The target was a putative phage cell wall peptidase of the NlpC/P60 family, from Pseudomonadota.

Target sequence: MKTADIVAAARELIDTPFRHQGRAPGVGVDCAGVFVLVCRAFGLPVEDEPAYGRNPYKGLLVQCIDRQPFLARVPKDDAREGDVLLMKFEGAPQHIAIHAGETMIHSYEHAGSVVEHRISSMWRARIVHVYRFEGTL

Starting antibody Fv, numbered sequentially along each chain: VH: QVQLVESGGGVVQPGRSLRLSCASSGFTFSNHHMHWVRQPPGKGLEWVAFILHDGSDKYYSDSVKGRFTISRDNSKNTVYLQMNSLRAEDTALYYCARQTSYYDLDPYIDYWGQGTLVTVSS VL: EIVLTQSPSSLSASVQDRVTITCRASQVIKKNLAWFQQKPGKAPKLLIYAADKLQSGVPSRFRGSGSGTDFTLTISSLQPEDFATYYCQQDYSFPPTFGGGTKVDIK

Folding the sequences together gives this model.
């Protein structure tokens, strides 16, 4: 599994509307839905908690990502293409994105859909943890 | 019409304190992160401090850490800079600057006030 | 902290000249660079963000380019109102830092 293939799978979801708990390409996905669908595209045994989006500030999102046996934490300064970014909003880790090199890909409620944009200083400051898919190391 | 109006500048002796205010209007203040940026007379721009839209985090340049405190009151649409232990090198025109909405994909500083002059001299 | 080095520090040019200003970052910042214009006695004004995106209301004679560490601001046909000082600013990581400025004088 190459890092470019991870990014390509995430890019196929661009313009899918944001929907809480959504897991349907082209119809609706939330921030974890992008990650889950990428994992499913590669046959990875992702554990999915569809209800996490209602109450992510209680650590449920972090717990879900930490439980994935095909991910390993890496130092934040080593973030690269294909990595999973766990991000904070309002002081809590409650958002997830895919690192695409100079950009990031995520389903963002304020944008209304899956979008790709540059990782500016404000987006970089939101990164709490970085995770890497096993076999791309 | 976006407006940012700084006030509170003046002439003070070294070691004294000043508090700057930046009153805003024409936008939803609580959606915007805010900066203070200063410009010594005849010199370039120097970033000073930054505060998140909800006040939850604050950042300072190394030159002012421990002496300056940024704060905001979203009910009054105002950002503040408390400047303690002022030095001659703090002499500058102090600008209040707005960042685009906290949820914007490509955030940047999009509006500046006209500044308030702080002169630190004996 | 990321240091931005602008060159030249000043220049003189005639109306309708093509003007190029450079900004070099002390580390890779991708496309996380903005350009500001400051006229004498006025507050800075945003021209370019994300290295090459033109801010709304800015004339199309202004163009930003570059990625990585080396960036340029180009004014394709200098106008009298472009007499100003130009600053680059990095938006890659905190603290956000500014270049030292380039003063453009019109002959």
């Amino acid at each position: 599994m190459k890092t470019a293939d991870i990014v390509a799978a995430a890019r196929e979801l661009i313009d899918t509307p944001f929907r809480h708990q959504g897991r349907a390409p082209g119809v609706g996905v939330d921030c974890a839905g992008v990650f889950v669908l990428v994992c499913r595209a590669f046959g990875l045994p992702v554990e999915d908690e569809p209800a996490y989006g209602r109450n992510p500030y209680k650590g449920l999102l972090v717990q879900c990502i930490d439980r994935q046996p095909f991910l390993a934490r890496v130092p934040k300064d080593d973030a690269r293409e294909g990595d999973v970014l766990l991000m904070k909003f309002e002081g809590a880790p409650q958002h997830i994105a895919i690192h695409a090199g100079e950009t990031m890909i995520h389903s963002y409620e304020h944008a209304g859909s899956v979008v790709e944009h540059r990782i500016s200083s404000m987006w970089r400051a939101r990164i709490v943890h970085v995770y890497r898919f096993e076999g791309t190391l | 019409q976006v407006q940012l109006v700084e006030s509170g500048g003046g002439v003070v002796q070294p070691g004294r304190s000043l508090r700057l205010s930046c009153a805003s209007s024409g936008f939803t203040f609580s959606n915007h992160h805010m900066h203070w940026v200063r410009q010594p007379p005849g010199k370039g721009l120097e970033w000073v401090a930054f505060i998140l839209h909800d006040g939850s985090d604050k950042y300072y340049s190394d030159s002012v850490k421990g002496r300056f405190t940024i704060s905001r009151d979203n009910s009054k649409n105002t950002v503040y800079l408390q400047m303690n232990s002022l030095r001659a090198e703090d002499t500058a025109l102090y600008y209040c600057a707005r960042q685009t909405s906290y949820y914007d994909l490509d955030p940047y500083i999009d509006y500046w006030g006209q500044g308030t002059l702080v002169t630190v001299s004996s | 902290e990321i240091v931005l080095t602008q060159s030249p520090s000043s220049l003189s040019a005639s109306v309708q000249d093509r003007v190029t200003i450079t900004c070099r970052a002390s580390q890779v910042i991708k496309k996380n660079l903005a350009w500001f214009q400051q006229k004498p006695g006025k507050a800075p004004k945003l021209l370019i963000y994300a290295a090459d995106k033109l801010q709304s209301g800015v004339p199309s004679r202004f163009r930003g380019s570059g990625s990585g560490t080396d960036f340029t601001l180009t004014i394709s046909s200098l106008q009298p109102e472009d007499f100003a000082t130009y600053y680059c600013q990095q938006d890659y990581s905190f603290p956000p830092t500014f270049g030292g400025g380039t003063k453009v004088d019109i002959k």

All structures and outcomes here were computed, and none was measured.

## Candidate 1: heavy L105P

The binder with heavy L105P was predicted to be a stronger hit than the starting design. In CDR-H3, leucine had packed against target Y108, V115 and H117, with backbone hydrogen bonds to target H117 and W123. Proline kept all but the V115 contact. Heavy Y59 gained packing against target A125 and heavy Y102 a backbone hydrogen bond to target Y108, while light A50 lost contact with target R118. The proline ring may have stiffened the loop in a shape suited to this surface. This candidate became the incumbent.

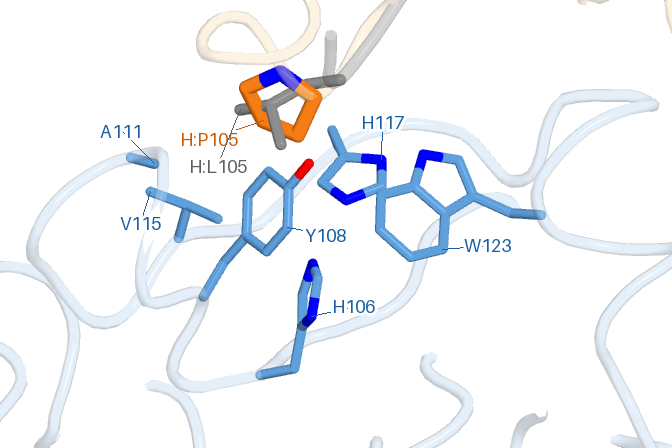
Heavy L105P is shown near target Y108, V115, H117 and W123, with the old side chain gray, the new one orange and target residues blue. Here and below, any dashes link polar atoms that lie close in one sampled model; the text follows the consensus of the predictions, so the two can differ.

## Candidate 2: light N32Q

Light N32Q, placed in the incumbent, appeared highly unfavorable to predicted binding. The CDR-L1 asparagine had hydrogen-bonded to target R118 and the backbone of target I119. With glutamine, the antibody could not be placed reliably. Both side chains end in an amide, so the extra methylene probably carried that group out of register with its partners.

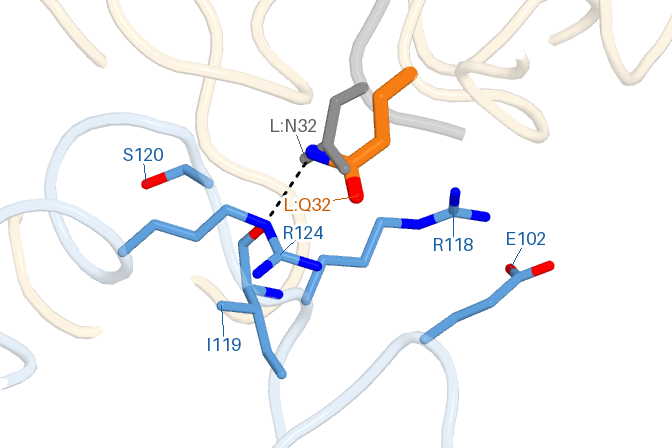
Light N32Q is shown with target E102, R118, I119 and S120.

## Candidate 3: heavy D104S

The heavy D104S variant was expected to bind far more weakly than the incumbent. This CDR-H3 aspartate had a backbone hydrogen bond to target W123 in the starting design, but no consistent target contact in the incumbent. Serine nevertheless left the complex without a dependable arrangement. The contacts did not explain the loss, although aspartate may have supported the loop's shape.

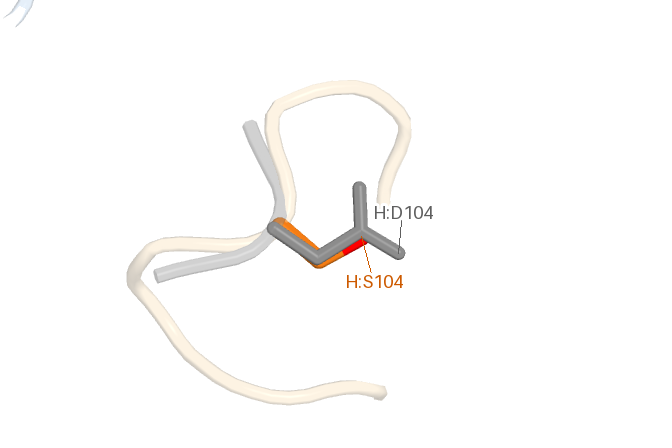
Heavy D104S is shown with no target residue near enough to be drawn.

## Candidate 4: heavy P105F

With heavy P105F, the binder was modelled as a much weaker hit than the incumbent. Proline had rested against target Y108 and H117 and made backbone hydrogen bonds to target H117 and W123. Phenylalanine yielded no credible binding mode, suggesting that its ring was too bulky, that the loop needed proline's constraint, or both.

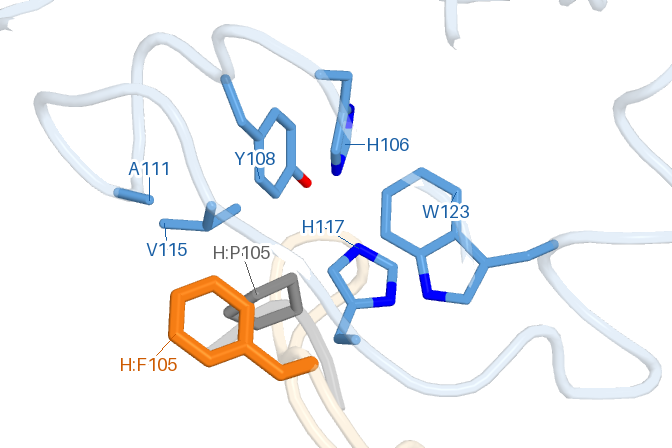
Heavy P105F is shown among target Y108, V115, H117 and W123.

## Candidate 5: heavy H33I, P105S and P107Y

Together, heavy H33I, P105S and P107Y seemed very unfavorable to computed binding relative to the incumbent. Heavy H33 in CDR-H1 had packed against target M122, and heavy P105 against target Y108 and H117. Heavy P107 had lain against target S120, with a backbone hydrogen bond to target R118. The variant's placement was uncertain. Removing two prolines may have loosened CDR-H3, but no single swap could be blamed.

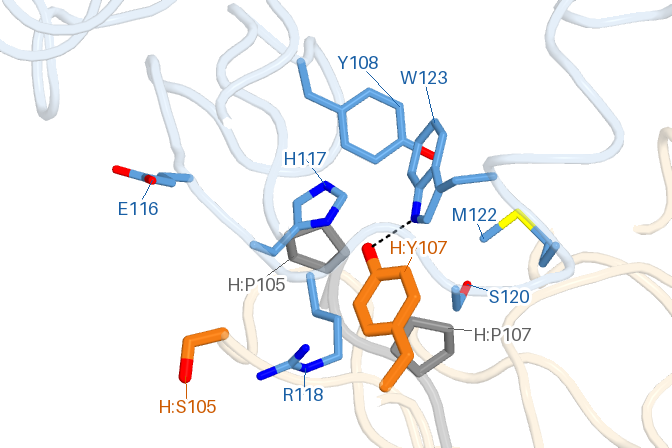
Heavy P107Y and P105S are shown with target Y108, H117, R118, S120 and W123.

## Candidate 6: light D91K

The light D91K variant was predicted to show far weaker binding than the incumbent. The CDR-L3 aspartate had formed a salt bridge with target R118 and a backbone-to-backbone hydrogen bond with target S121. The variant docked differently, with lysine packing against target Y57 and making a backbone hydrogen bond to target N55. A positive charge facing target R118 probably disfavored the original site.

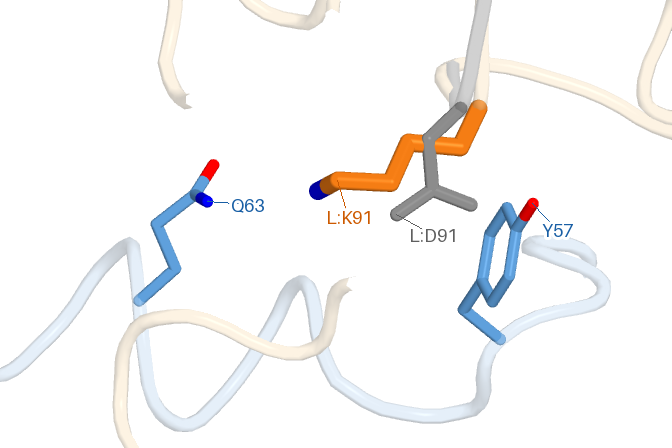
Light D91K is shown near target Y57 and Q63, with the old binder laid onto the new pose.

## Candidate 7: heavy H53Y, Y102I and Y103K

The binder carrying heavy H53Y, Y102I and Y103K was a stronger predicted hit than the incumbent. In CDR-H2, heavy H53 had lacked a steady partner, whereas the longer tyrosine hydrogen-bonded to target E90 and H110. In CDR-H3, heavy I102 preserved the backbone hydrogen bond to target Y108 and the packing against target H110. Heavy K103 only grazed target H110 and A111, where tyrosine had packed against the histidine. Heavy D57 also gained a salt bridge with target R126.

The added polar contacts offered a plausible explanation, although no swap was tested alone. All three were carried forward.

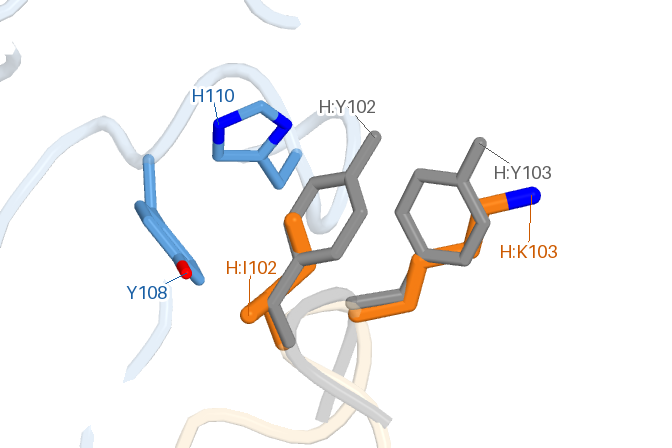
Heavy Y102I and Y103K are shown beside target Y108 and H110.

## Candidate 8: light Y92D

Light Y92D seemed largely inconsequential for predicted binding. This CDR-L3 position kept its backbone hydrogen bond to target R124 and traded packing against that arginine for a salt bridge. Light N32 gained a hydrogen bond to the backbone of target I119, but light K30 now sat near the like-charged target R124. Gains and costs may have cancelled, and the incumbent was retained.

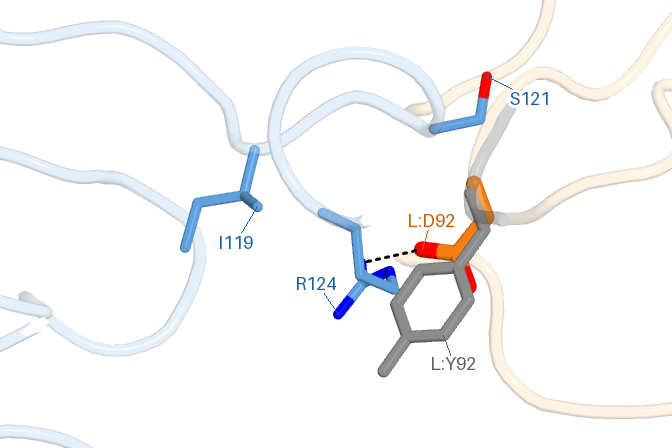
Light Y92D is shown with target I119, S121 and R124.

## Candidate 9: light Y92R

The light Y92R variant was expected to bind more weakly than the incumbent. Arginine kept both the backbone hydrogen bond and the packing with target R124, but brought two positive charges together. The salt bridge between heavy D57 and target R126 also disappeared. Since tyrosine and aspartate had fared alike here, repulsion was the likeliest cause.

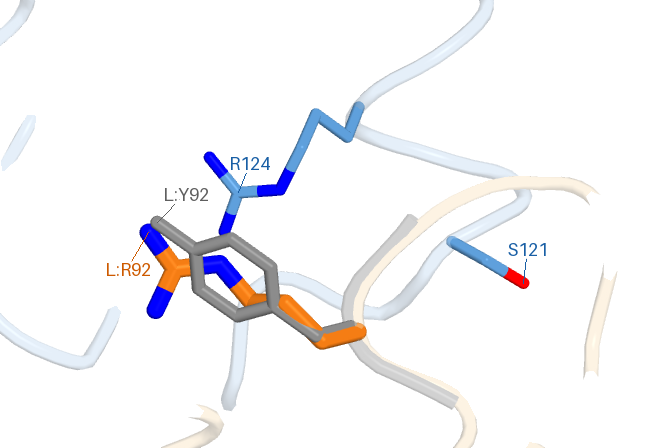
Light Y92R is shown beside target S121 and R124.

## Candidate 10: heavy L52S, S56G and P105Y

With heavy L52S, S56G and P105Y, the binder was computed to be a much weaker hit than the incumbent. Both CDR-H2 positions made only glancing contacts before and after. Heavy Y105 packed against target E116 and H117 and made a backbone-to-backbone hydrogen bond with target R118, giving up proline's contacts with target Y108, V115 and W123. Heavy Y53 gained packing against target H110, but heavy D54 approached the like-charged target E90, and heavy D57 lost its salt bridge with target K88. The result echoed heavy P105F, though the accompanying swaps prevented assigning it to tyrosine alone.

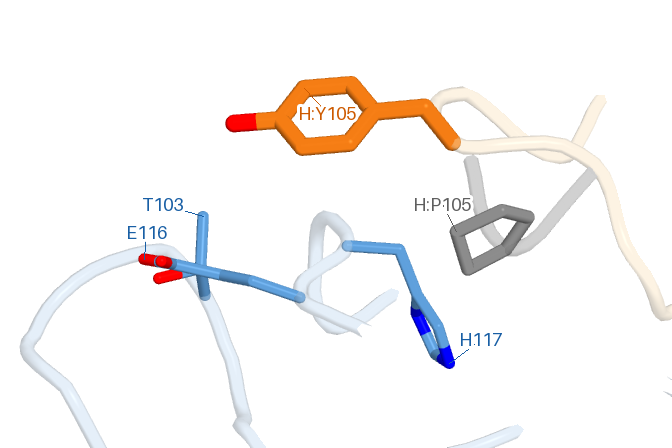
Heavy P105Y is shown near target T103, E116 and H117, with the old binder laid onto the new pose.

## Candidate 11: heavy Y59F

Introduced into the incumbent, heavy Y59F appeared unfavorable to modelled binding. The CDR-H2 ring, now without its hydroxyl, packed against target M122 instead of A125. New contacts included heavy W47 against target M122 and heavy Y53 against target H110. However, heavy D57 lost its salt bridge with target K88, and heavy I102 lost its hold on target Y108 and H110. The hydroxyl had no identified target partner, so its contribution may have been indirect.

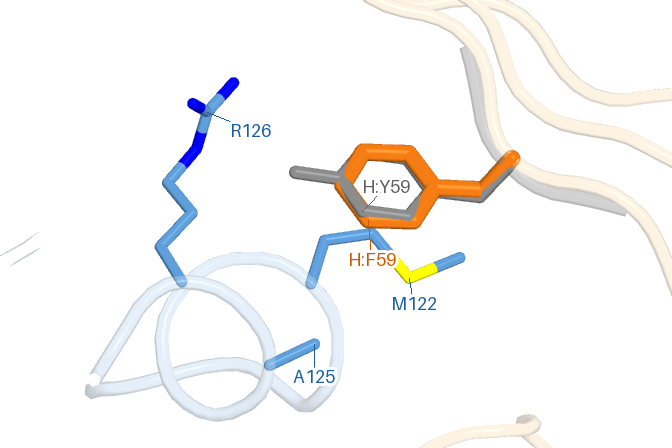
Heavy Y59F is shown near target M122, A125 and R126, with the old binder laid onto the new pose.

## Candidate 12: heavy Y59D

The heavy Y59D variant was predicted to bind more weakly than the incumbent. Aspartate exchanged packing against target A125 for a salt bridge with target R126, and the antibody shifted. Despite new contacts with target F89, H110 and M122, heavy Y53 lost its hydrogen bond to target H110, heavy D57 its salt bridge with target K88, and heavy P105 its packing against target Y108. The new charge pair apparently did not repay those losses.

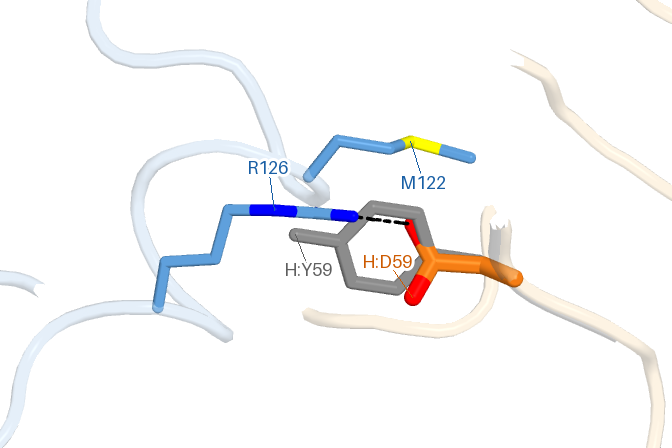
Heavy Y59D is shown near target M122 and R126, with the old binder laid onto the new pose.

## Candidate 13: light P96N

The binder with light P96N was modelled as a stronger hit than the incumbent. The CDR-L3 proline had made no lasting target contact, whereas asparagine hydrogen-bonded to target S121. Light D91 exchanged one hydrogen bond to that serine for a backbone-mediated one, and heavy K103 settled against target H110. A small amide probably suited the serine by offering a polar partner that proline's ring could not. The swap was carried forward.

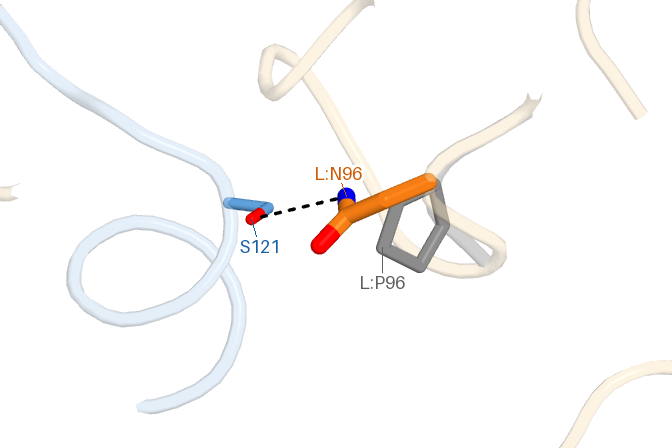
Light P96N is shown beside target S121.

## Candidate 14: heavy D106Y

Heavy D106Y, placed in the incumbent, seemed highly unfavorable to predicted binding. The CDR-H3 aspartate had both packed against target R118 and formed a salt bridge with it, and tyrosine kept only the packing. Some contacts appeared elsewhere, but heavy Y53, D57 and I102 lost their polar links to target E90, K88 and Y108, respectively. As with light D91K, the result suggested that target R118 needed acidic partners.

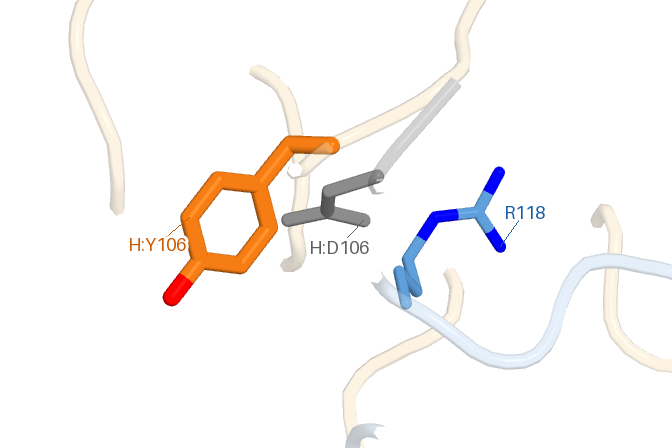
Heavy D106Y is shown beside target R118, with the old binder laid onto the new pose.

## Best design and target preferences

Candidate 13 was the best design, with predicted binding far better than at the start and a confidently modelled interface. It combined heavy H53Y, Y102I, Y103K and L105P with light P96N.

Final sequence: VH: QVQLVESGGGVVQPGRSLRLSCASSGFTFSNHHMHWVRQPPGKGLEWVAFILYDGSDKYYSDSVKGRFTISRDNSKNTVYLQMNSLRAEDTALYYCARQTSIKDPDPYIDYWGQGTLVTVSS VL: EIVLTQSPSSLSASVQDRVTITCRASQVIKKNLAWFQQKPGKAPKLLIYAADKLQSGVPSRFRGSGSGTDFTLTISSLQPEDFATYYCQQDYSFPNTFGGGTKVDIK

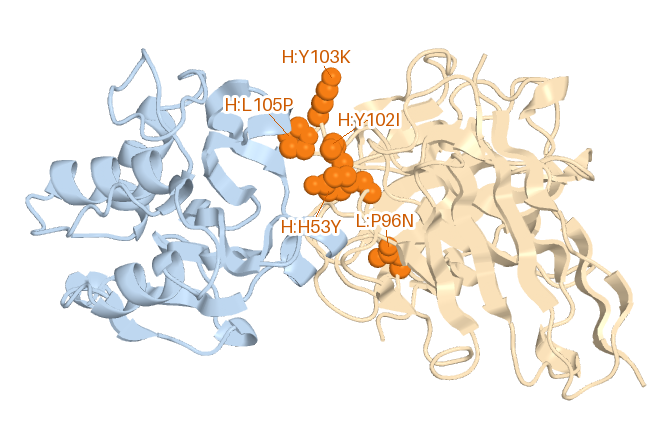
The whole final complex is shown with the target pale blue, the binder pale orange and side chains that differ from the start as orange spheres.

The predictions favored surrounding target R118 with acidic side chains at heavy 106 and light 91 and a short amide at light 32. In CDR-H3, they favored proline at heavy 105 against target Y108, V115 and H117, with heavy D104 retained. Light N96 supplied a hydrogen bond to target S121, while heavy H33, heavy F50 and light F94 packed around target M122. Tyrosine was preferred at heavy 59, beside target A125. Heavy Y53 and D57 provided polar links to target E90 and K88, although neither was tested alone.

The predictions argued against bulky aromatics at heavy 105 or 106, a longer amide at light 32, and positive charge at light 91 or 92, facing target R118 and R124. A new salt bridge brought no predicted gain where it replaced existing aromatic packing.